Client: My target is a STAS/SEC14 domain-containing protein from Polyangium, possibly one domain of it: MHPFDTPTPSWEVGRTSVRLERPDLVHLVIHGPNKAEYIAEVQKLLFEIGDLSGPYDLLVGLGELGSFEVTARRAWTRAERPYPFRRAFVYQASFAIRTLVLTTHRAGRFIAPAAFRWDVDFFPTEAAARARLESLHGSVVRPTA

The starting design is a 73-residue minibinder: MPVSEEELADDFQDEADRLFDKFEDALGDDGGNLDEYNYDEDDQRAQQRFLEELERRLERLERRYLRRRRRRR

The two are predicted to dock like this:
């Protein structure tokens, strides 16, 4: 089964839902604790999607995130390949989680700079994140955070 | 990758985690329930200062490793 055999290919990896909404948009939602074993399997899937479809935008829902453990953060920063992301659009991250994501991304830029060339933006809702995605074709840049 | 590179990566992550724990503790000491989806410009400036301090610490750690690799005492 390849990603384009269904109208909206989707996978469940541990507590993470992954959906390929279009060739250049992957939607990732984390429900519960973010453990290292789940991150490794999610990473593999994200790379495989990139191998099939090319670089994409990553839409990330963190409203149901439980914990983001040290070992998971280490797994994320220790990527063996460049992530195939153009941009990451994160919605519903609490202030503490947003700071933790930024901390992890910044550490990743020291550890594996080629893997962390993409930027992360934060939004209060999925609708706001999607509006930003749509606006990229309109060339409107607005301060966010 | 070489074992020393893995040790450096581990040390970077450990330093980042330790500094974040201090930042998170400071937020709790302010007694606020942070609105999970709303925060103000003061919070954003505090976050920016935290990220800048993190970068300085990671740079110092990197320089320490480079010195040890060039010289032995």
């Amino acid at each position: 089964m390849h990603p384009f055999d269904t109208p909206t290919p989707s996978w469940e990896v541990g507590r993470t839902s992954v959906r390929l909404e279009r060739p250049d948009l992957v939607h990732l939602v984390i429900h519960g604790p973010n453990k290292a074993e789940y991150i490794a399997e999610v990473q593999k899937l994200l790379f495989e999607i990139g191998d099939l479809s090319g670089p994409y935008d990553l839409l990330v829902g963190l409203g149901e995130l439980g914990s983001f453990e040290v070992t998971a953060r280490r797994a994320w920063t220790r990527a063996e390949r460049p992530y195939p992301f153009r941009r990451a659009f994160v919605y519903q991250a609490s202030f503490a989680i947003r700071t933790l994501v930024l901390t992890t991304h910044r550490a990743g830029r020291f550890i594996a700079p080629a893997a962390f060339r993409w930027d992360v933006d934060f939004f209060p809702t999925e609708a706001a994140a999607r509006a930003r995605l749509e606006s990229l074709h309109g060339s409107v840049v607005r301060p966010t955070a | 990758m070489p074992v020393s590179e893995e040790e450096l990566a581990d040390d970077f992550q450990d330093e980042a985690d330790r500094l974040f724990d201090k930042f998170e503790d400071a937020l709790g000491d302010d007694g606020g329930n942070l609105d999970e989806y709303n925060y103000d410009e003061d919070d954003q400036r505090a976050q920016q200062r935290f990220l800048e301090e993190l970068e300085r610490r990671l740079e110092r750690l990197e320089r320490r490793y480079l010195r040890r690799r060039r010289r032995r005492r």

How does it sit?

Consultant: Two helices and their connecting loop lie against a mostly helical surface. On the binder's first helix, Asp10, Asp14 and Asp17 form salt bridges with target Arg78, Arg74 and Arg73, respectively. Ala9 and Phe12 meet target Ile111, while Phe20, Phe23 and Leu27 cover the patch around target Phe95, Thr99 and Leu100. In the loop, Tyr39 hydrogen-bonds to target Arg98. The second helix runs from target Phe95 to Phe110, with its Glu55 pairing with target Arg106. All structures and binding effects here are computed, not measured.

Client: What does Asp17→Glu/Tyr39→Val do to the binder?

Consultant: Predicted binding is about the same, so the starting design remains the parent sequence, on which the next design is built. Glu17 keeps the salt bridge to target Arg73 but leaves target Val70, and Val39 gives up tyrosine's contacts with target Phe95 and Arg98. The binder shifts, bringing Phe50 and Leu51 against target Phe95, which may offset the losses.

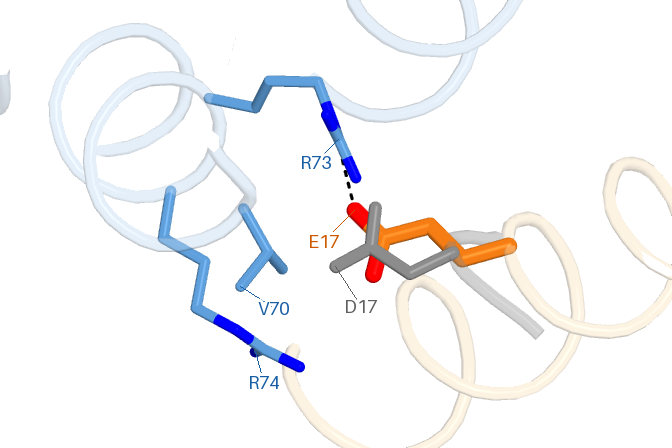
Asp17→Glu near target Val70, Arg73 and Arg74, with the old side chain gray, the new one orange and target residues blue. These views use one predicted model apiece and draw its polar contacts as dashes; the text goes by what most predictions agree on, which may be fewer bonds.

Client: And Leu8→Tyr/Gln13→Tyr?

Consultant: This design is predicted to bind worse. In the parent sequence, Leu8 has no lasting contact, while Gln13 rests against target Arg74 and hydrogen-bonds to target Thr77. The variant cannot be placed reliably, so the cause is unclear.

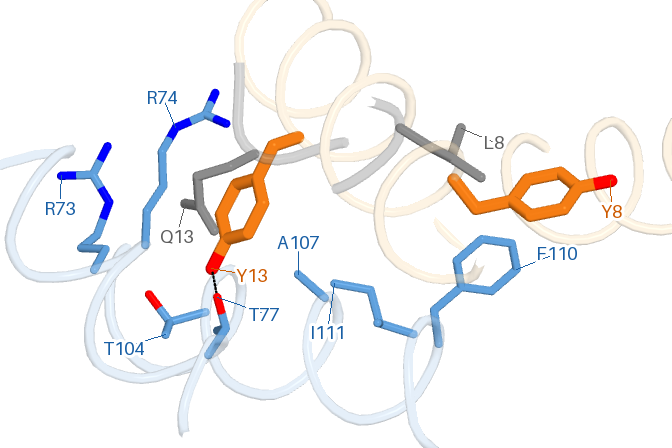
Gln13→Tyr and Leu8→Tyr, with target Arg74, Thr77, Phe110 and Ile111.

Client: What about Asp17→Asn/Glu24→Lys/Gln47→Phe/Glu55→Arg?

Consultant: Together they are predicted to impair binding. No dependable arrangement emerges, but the acids that pair with target Arg73 and Arg106 are gone, as is the amide that hydrogen-bonds to target Thr99. A more positive binder plausibly suits this arginine-rich surface poorly.

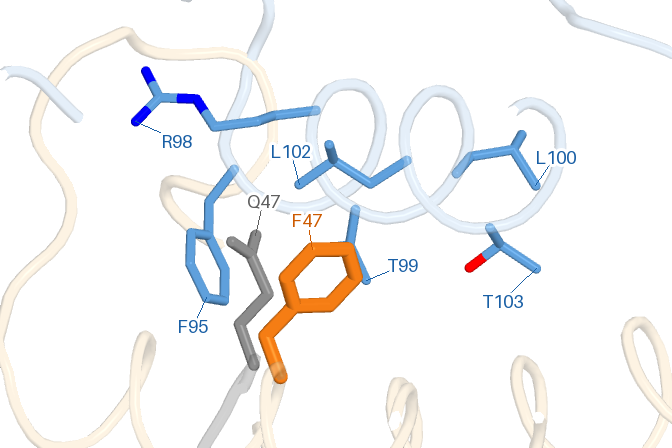
Gln47→Phe laid onto the parent's pose, near target Phe95, Thr99 and Leu102.

Client: How does Phe20→Tyr/Tyr37→Gln fare?

Consultant: It is predicted to bind worse. The substitutions add a hydroxyl to the ring lying against target Thr99 and Leu100 and remove the ring touching target Gln92. With the new placement uncertain, either could be responsible.

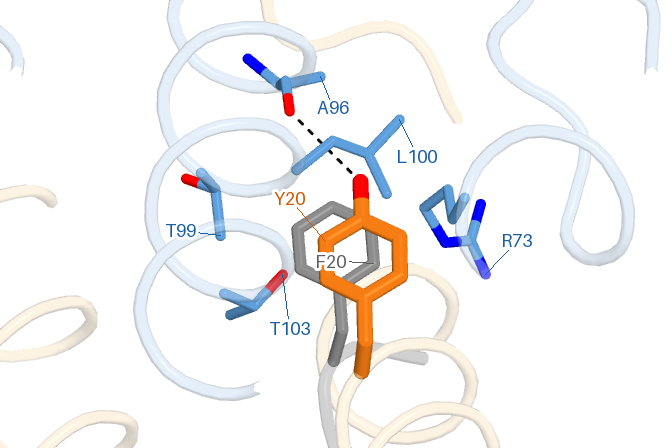
Phe20→Tyr beside target Ala96, Thr99, Leu100 and Thr103.

Client: What happens with Phe12→Ile/Gln13→Glu/Gln44→Glu?

Consultant: Worse binding is predicted. Position 12 loses the ring that lies against target Phe110 and Ile111, and position 13 trades the amide that hydrogen-bonds to target Thr77 for an acid. Gln44 has no regular partner to lose. How this variant sits is unclear, so no single substitution can be blamed.

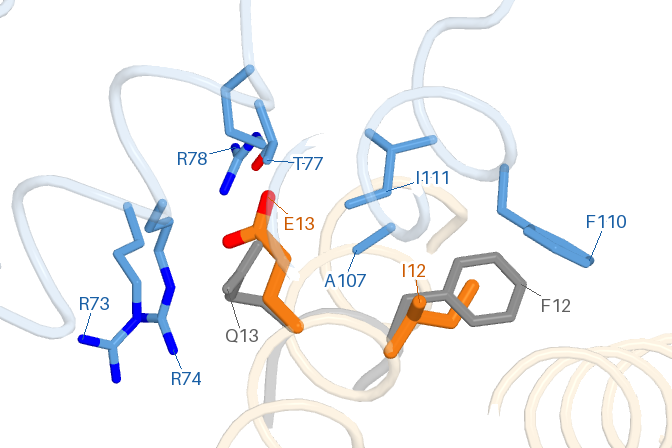
Gln13→Glu and Phe12→Ile laid onto the parent's pose, with target Arg74, Thr77, Phe110 and Ile111.

Client: And Tyr37→Gln/Leu51→Val?

Consultant: This pair is also predicted to impair binding. Valine may be too short to reach target Leu102 as Leu51 does, though the new contacts are unresolved. Tyr37→Gln has now appeared in two losing designs, which casts suspicion on it without isolating it.

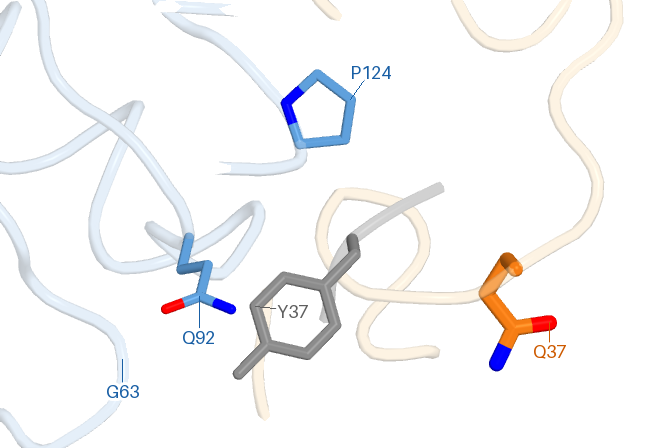
Tyr37→Gln laid onto the parent's pose, near target Gly63, Gln92 and Pro124.

Client: How about Glu6→Thr/Asp43→Ile?

Consultant: The design is predicted to bind worse. In the parent sequence, Glu6 only grazes target Arg78, and Asp43 lies against target Phe95. Isoleucine would seem a reasonable neighbor for that ring, but there is no trustworthy placement, and the contacts do not explain the result.

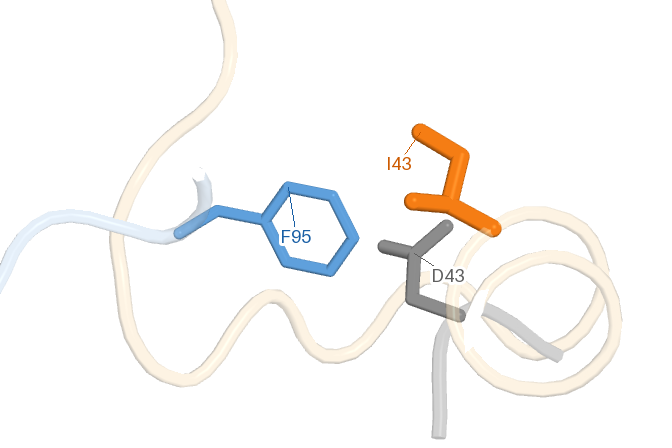
Asp43→Ile next to target Phe95.

Client: What comes of Asp10→Glu/Asp17→Glu/Phe20→Tyr/Glu59→Ala?

Consultant: Predicted binding hardly changes, and the parent sequence stays. Glu10 loses the salt bridge to target Arg78, and Ala59 no longer reaches target Phe110. On the other hand, Glu17 pairs with both target Arg73 and Arg74, and a shift of the binder brings Leu8 onto target Phe110. Tyr20 still covers target Thr99 and Leu100, so its hydroxyl seems tolerable in this setting.

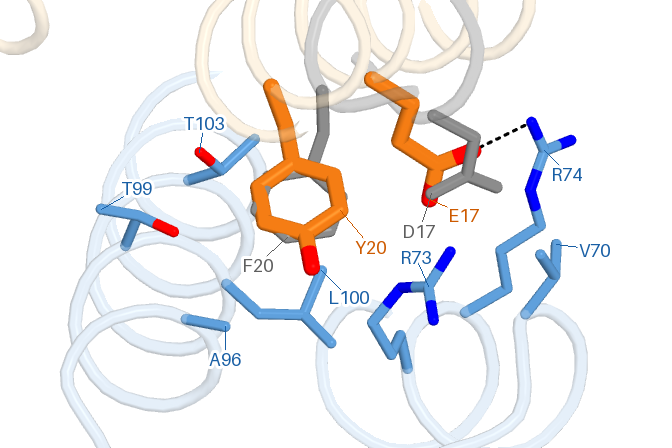
Phe20→Tyr and Asp17→Glu, with target Arg73, Arg74, Thr99 and Leu100.

Client: And Asp14→Glu/Phe20→Tyr/Gln47→Glu/Glu55→Asp?

Consultant: These substitutions are predicted to impair binding. Each looks conservative, yet they alter the reach of the acids paired with target Arg74 and Arg106 and put a charge where Gln47 meets target Phe95, Thr99 and Leu102. Burying that charge could be costly, though without a reliable structure this is conjecture.

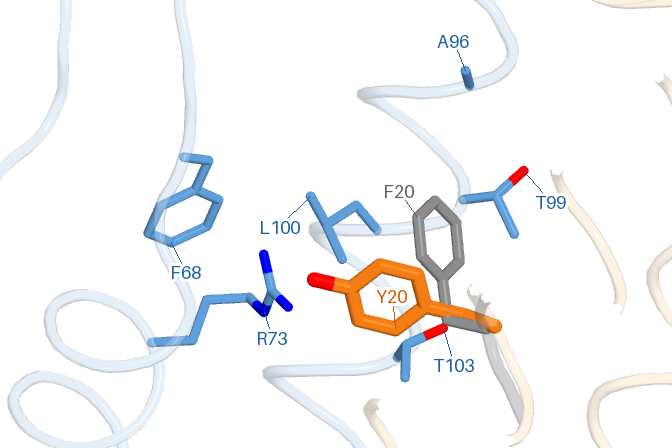
Phe20→Tyr laid onto the parent's pose, near target Ala96, Thr99, Leu100 and Thr103.

Client: What does Ala9→Ile/Gln13→Asp do?

Consultant: That design is predicted to bind worse. Isoleucine adds bulk where the small Ala9 meets target Ile111, and aspartate may be too short to reproduce glutamine's contacts with target Arg74 and Thr77. Both ideas are tentative, since the variant's position is uncertain.

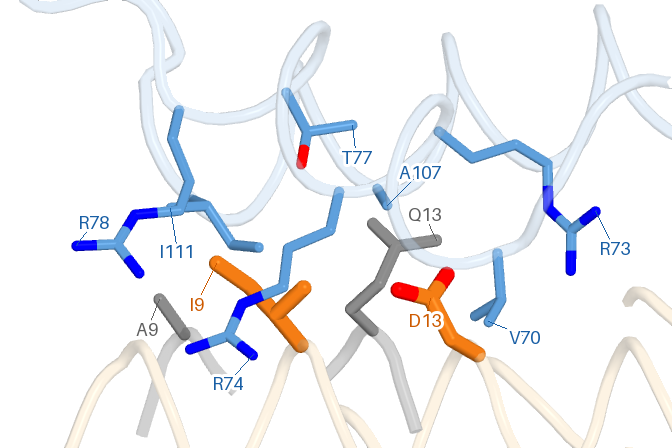
Gln13→Asp and Ala9→Ile, with target Arg74, Thr77, Arg78 and Ile111.

Client: How does Phe12→Ile/Gln13→Tyr/Tyr39→Val fare?

Consultant: It is predicted to bind far better and becomes the parent sequence. Ile12 keeps target Phe110 and Ile111 and adds target Ala107. Tyr13 preserves the hydrogen bond to target Thr77 while lying against target Arg74, Thr77 and Ile111, so it offers both a polar group and a broad surface to a mixed patch.

In the loop, Val39 keeps target Phe95 but releases target Arg98. Tyr37 moves from target Gln92 to that arginine and also hydrogen-bonds to the backbone of target Phe122. These gains apparently outweigh the loss of Asp10's salt bridge to target Arg78. Each of the three substitutions has appeared before without a gain, so the credit belongs to the combination.

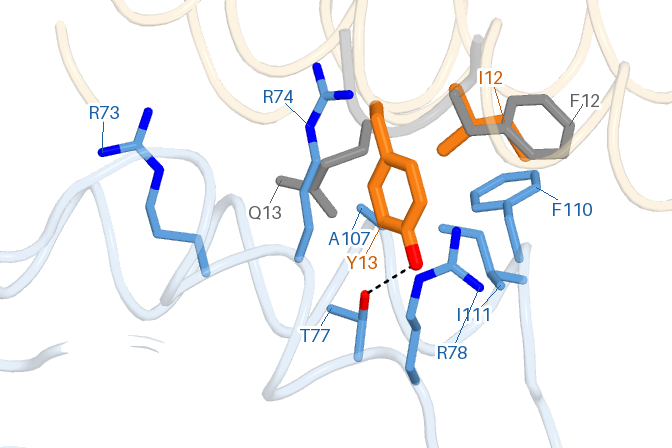
Gln13→Tyr and Phe12→Ile, with target Arg74, Thr77, Ala107, Phe110 and Ile111.

Client: What about Asp30→Ala/Asp43→Met?

Consultant: The pair is predicted to improve binding, and both are carried forward. Met43 lies against target Phe95 as the aspartate does, and a flexible nonpolar chain probably suits the ring better. Binder Leu34 also moves from target Ala96 to Phe95. Position 30 has no lasting contact either way, although alanine may favor the helix. Isoleucine at 43 belongs to an earlier losing design, so being nonpolar may not be enough.

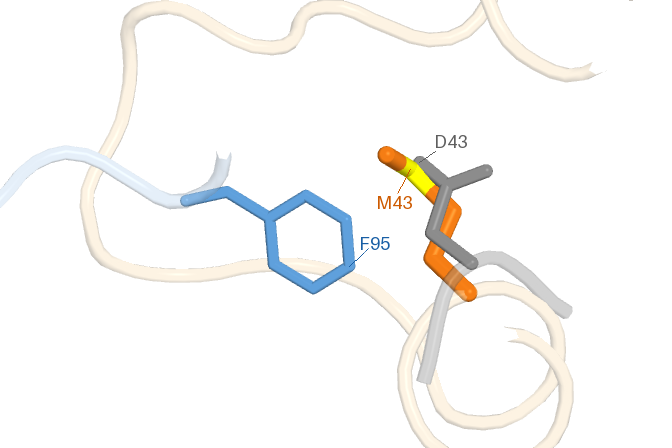
Asp43→Met next to target Phe95.

Client: And Leu27→Val/Glu59→Leu?

Consultant: Binding is predicted to stay about level, so neither is kept. The shorter Val27 loses touch with target Phe95, while Leu59 rests on target Phe110 just as glutamate does. Binder Leu34 regains target Ala96. Either these contacts matter little or their effects cancel.

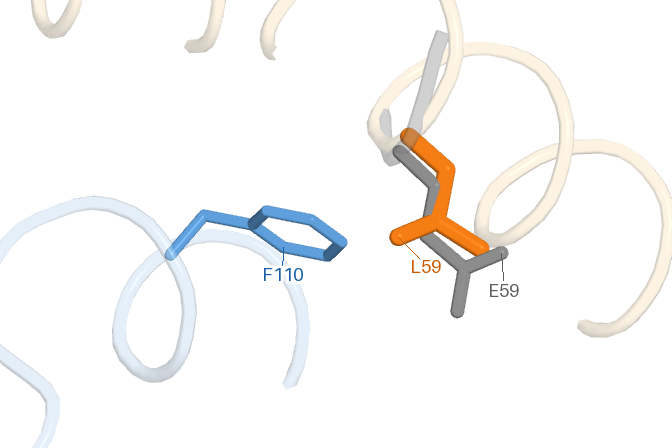
Glu59→Leu beside target Phe110.

Client: What happens with Phe20→Leu/Glu36→Arg/Leu58→Ile?

Consultant: This design is predicted to bind far worse. Leu20 still meets target Thr99 and Leu100 and adds Ala96, but Arg36 loses the backbone hydrogen bond that Glu36 makes with target Phe95. Position 58 moves from target Phe110 to Arg106. The binder shifts, and both Ile12 and Tyr13 come away from target Ile111. New contacts near the binder's N-terminus apparently cannot compensate for disturbing both the loop and this patch.

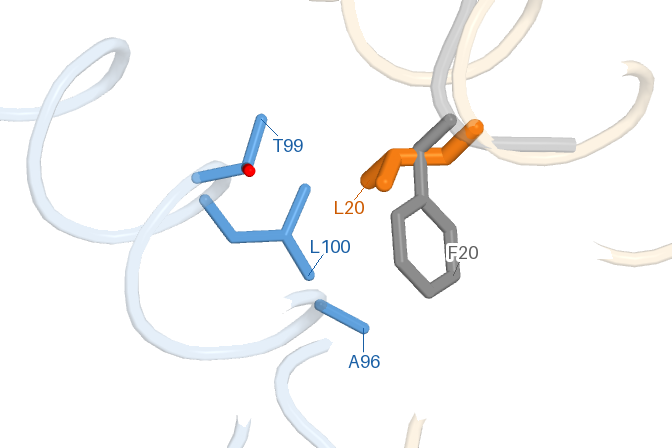
Phe20→Leu with the old binder laid onto the new pose, near target Ala96, Thr99 and Leu100.

Client: How about Leu8→Tyr/Asp10→Glu/Asp17→Glu/Glu62→Tyr?

Consultant: Better binding is predicted, and this becomes the parent sequence. Where Leu8 has no regular partner, Tyr8 lies against target Phe110 and hydrogen-bonds to its backbone. Tyr62 replaces an acid against the same ring, while Ile12 leaves it. Glu17 keeps target Val70 and Arg74 but drops the salt bridge to Arg73, and position 10 stays unengaged. Aromatic neighbors for target Phe110 are a plausible source of the gain, though nothing isolates them. Tyr8 and Tyr13 together are predicted to impair binding in the starting design, so their surroundings seem to matter.

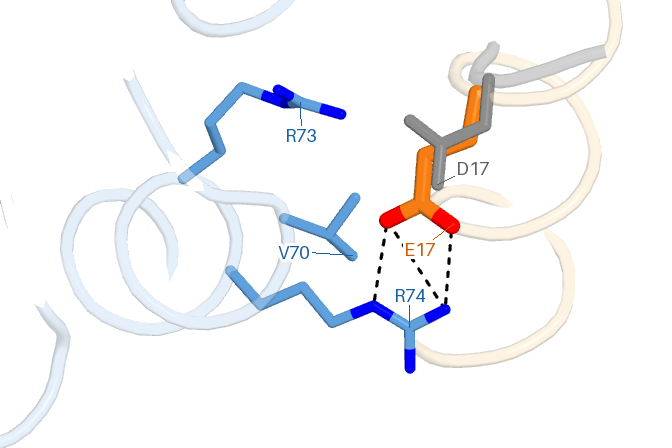
Asp17→Glu near target Val70, Arg73 and Arg74.

Client: What does Glu36→Ser/Tyr37→Val/Phe50→Tyr do?

Consultant: Predicted binding is essentially unchanged, and the parent sequence stands. Ser36 keeps the backbone hydrogen bond to target Phe95. Val37 touches target Gln92 and Pro124 but gives up tyrosine's contacts with target Arg98, Phe122 and Phe123. Tyr50 stays on target Thr99 and adds a hydrogen bond to target Thr103, which may balance that loss.

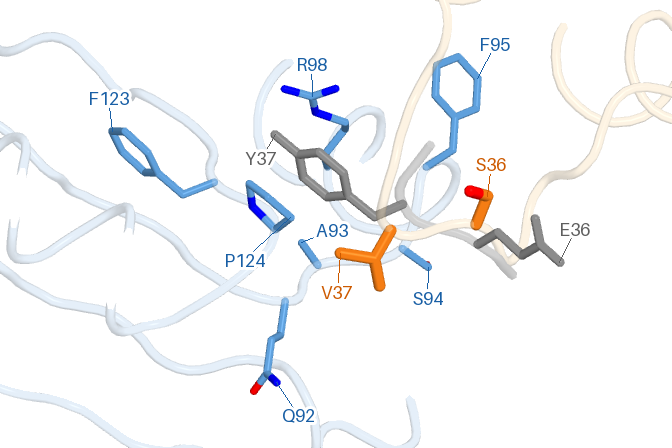
Tyr37→Val and Glu36→Ser, with target Gln92, Phe95, Arg98, Phe123 and Pro124.

Client: And Asp14→Trp/Leu34→Tyr/Gln47→Ile/Glu55→Asp?

Consultant: They are predicted to impair binding severely. Trp14 cannot make the salt bridge to target Arg74, and Ile47 stays on target Phe95 but lacks the amide that bonds to target Thr99. Tyr34 loses the backbone hydrogen bonds to target Phe95 and Ala96, and nearby Glu36 loses its own to Phe95. Asp55 still pairs with target Arg106 but leaves Phe110. Losing so many polar links at once probably explains the drop.

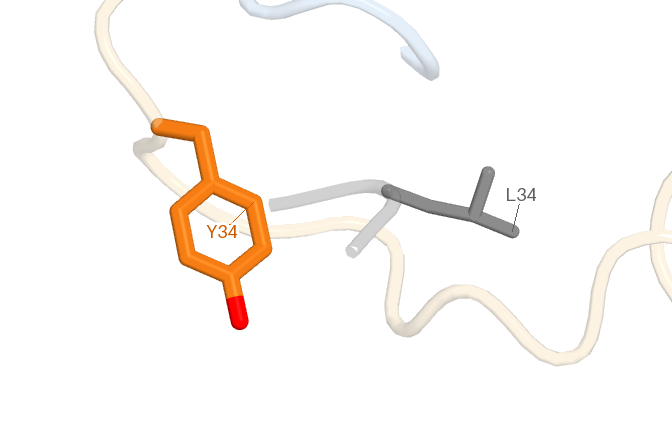
Leu34→Tyr with the old binder laid onto the new pose and no target residue near enough to be drawn.

Client: What about Phe23→Tyr/Glu36→Ala/Phe50→His/Glu55→Trp?

Consultant: Far worse binding is predicted. Phe23, against target Phe95 and Thr99, and Phe50, against Thr99, both become more polar, and tryptophan removes the charge that pairs with target Arg106. No credible placement emerges, so these are only possible causes, and the fate of the backbone bond at position 36 is unknown.

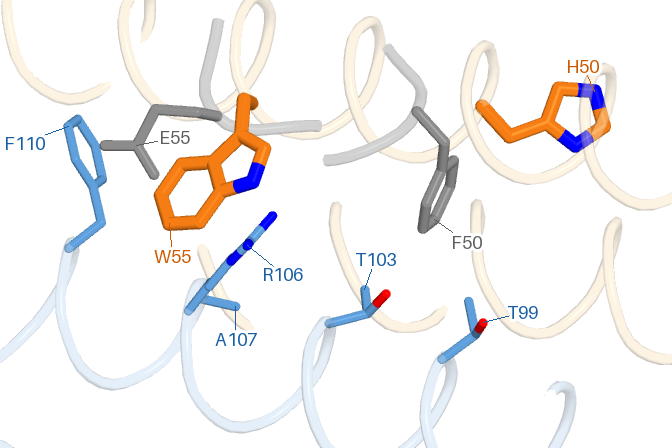
Glu55→Trp and Phe50→His, with target Thr99, Thr103, Arg106 and Phe110.

Client: Which design is best overall?

Consultant: The one carrying Leu8→Tyr/Asp10→Glu/Phe12→Ile/Gln13→Tyr/Asp17→Glu/Asp30→Ala/Tyr39→Val/Asp43→Met/Glu62→Tyr. It is predicted to bind far better than the starting design, and its interface is modelled with confidence.

Its sequence is: MPVSEEEYAEDIYDEAERLFDKFEDALGDAGGNLDEYNVDEDMQRAQQRFLEELERRLERLYRRYLRRRRRRR

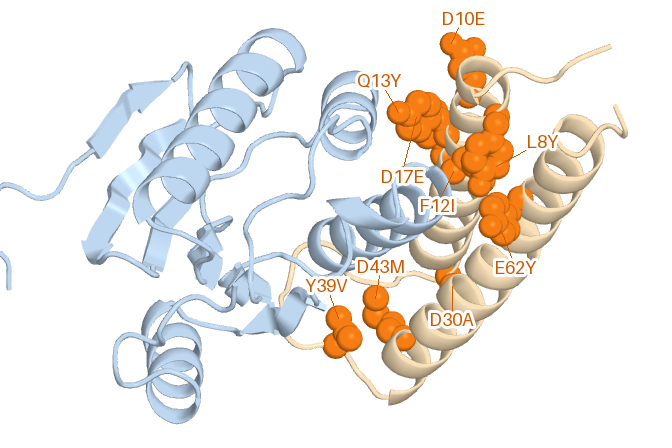
The whole final complex, with the target pale blue, the binder pale orange and side chains that differ from the start as orange spheres.

Client: So what does this target want from a binder?

Consultant: The predictions favor covering two nonpolar patches. Around target Ala107, Phe110 and Ile111, the binder places a small Ala9, aliphatic Ile12 and Leu58, and tyrosines at 8, 13 and 62, of which the first two also form hydrogen bonds. Around target Phe95, Thr99 and Leu100, it places aromatic rings at 20, 23 and 50, along with nonpolar Leu34, Val39 and Met43.

They also favor acids facing the target's arginines, especially binder positions 14 and 17 for Arg74 and 55 for Arg106, and a neutral amide at 47 for target Thr99. The binder's loop does best with its backbone at 34 and 36 bonded to target Phe95. Positions 27, 37 and 59 appear to have some latitude, depending on what changes with them.

The changes to avoid are those seen in designs predicted to bind worse: removing or reversing those paired charges, putting an acid at 13, replacing Gln47, and pulling the loop off target Phe95 or the first helix off target Ile111. Every design changes several residues at once, so these preferences are best applied in combination.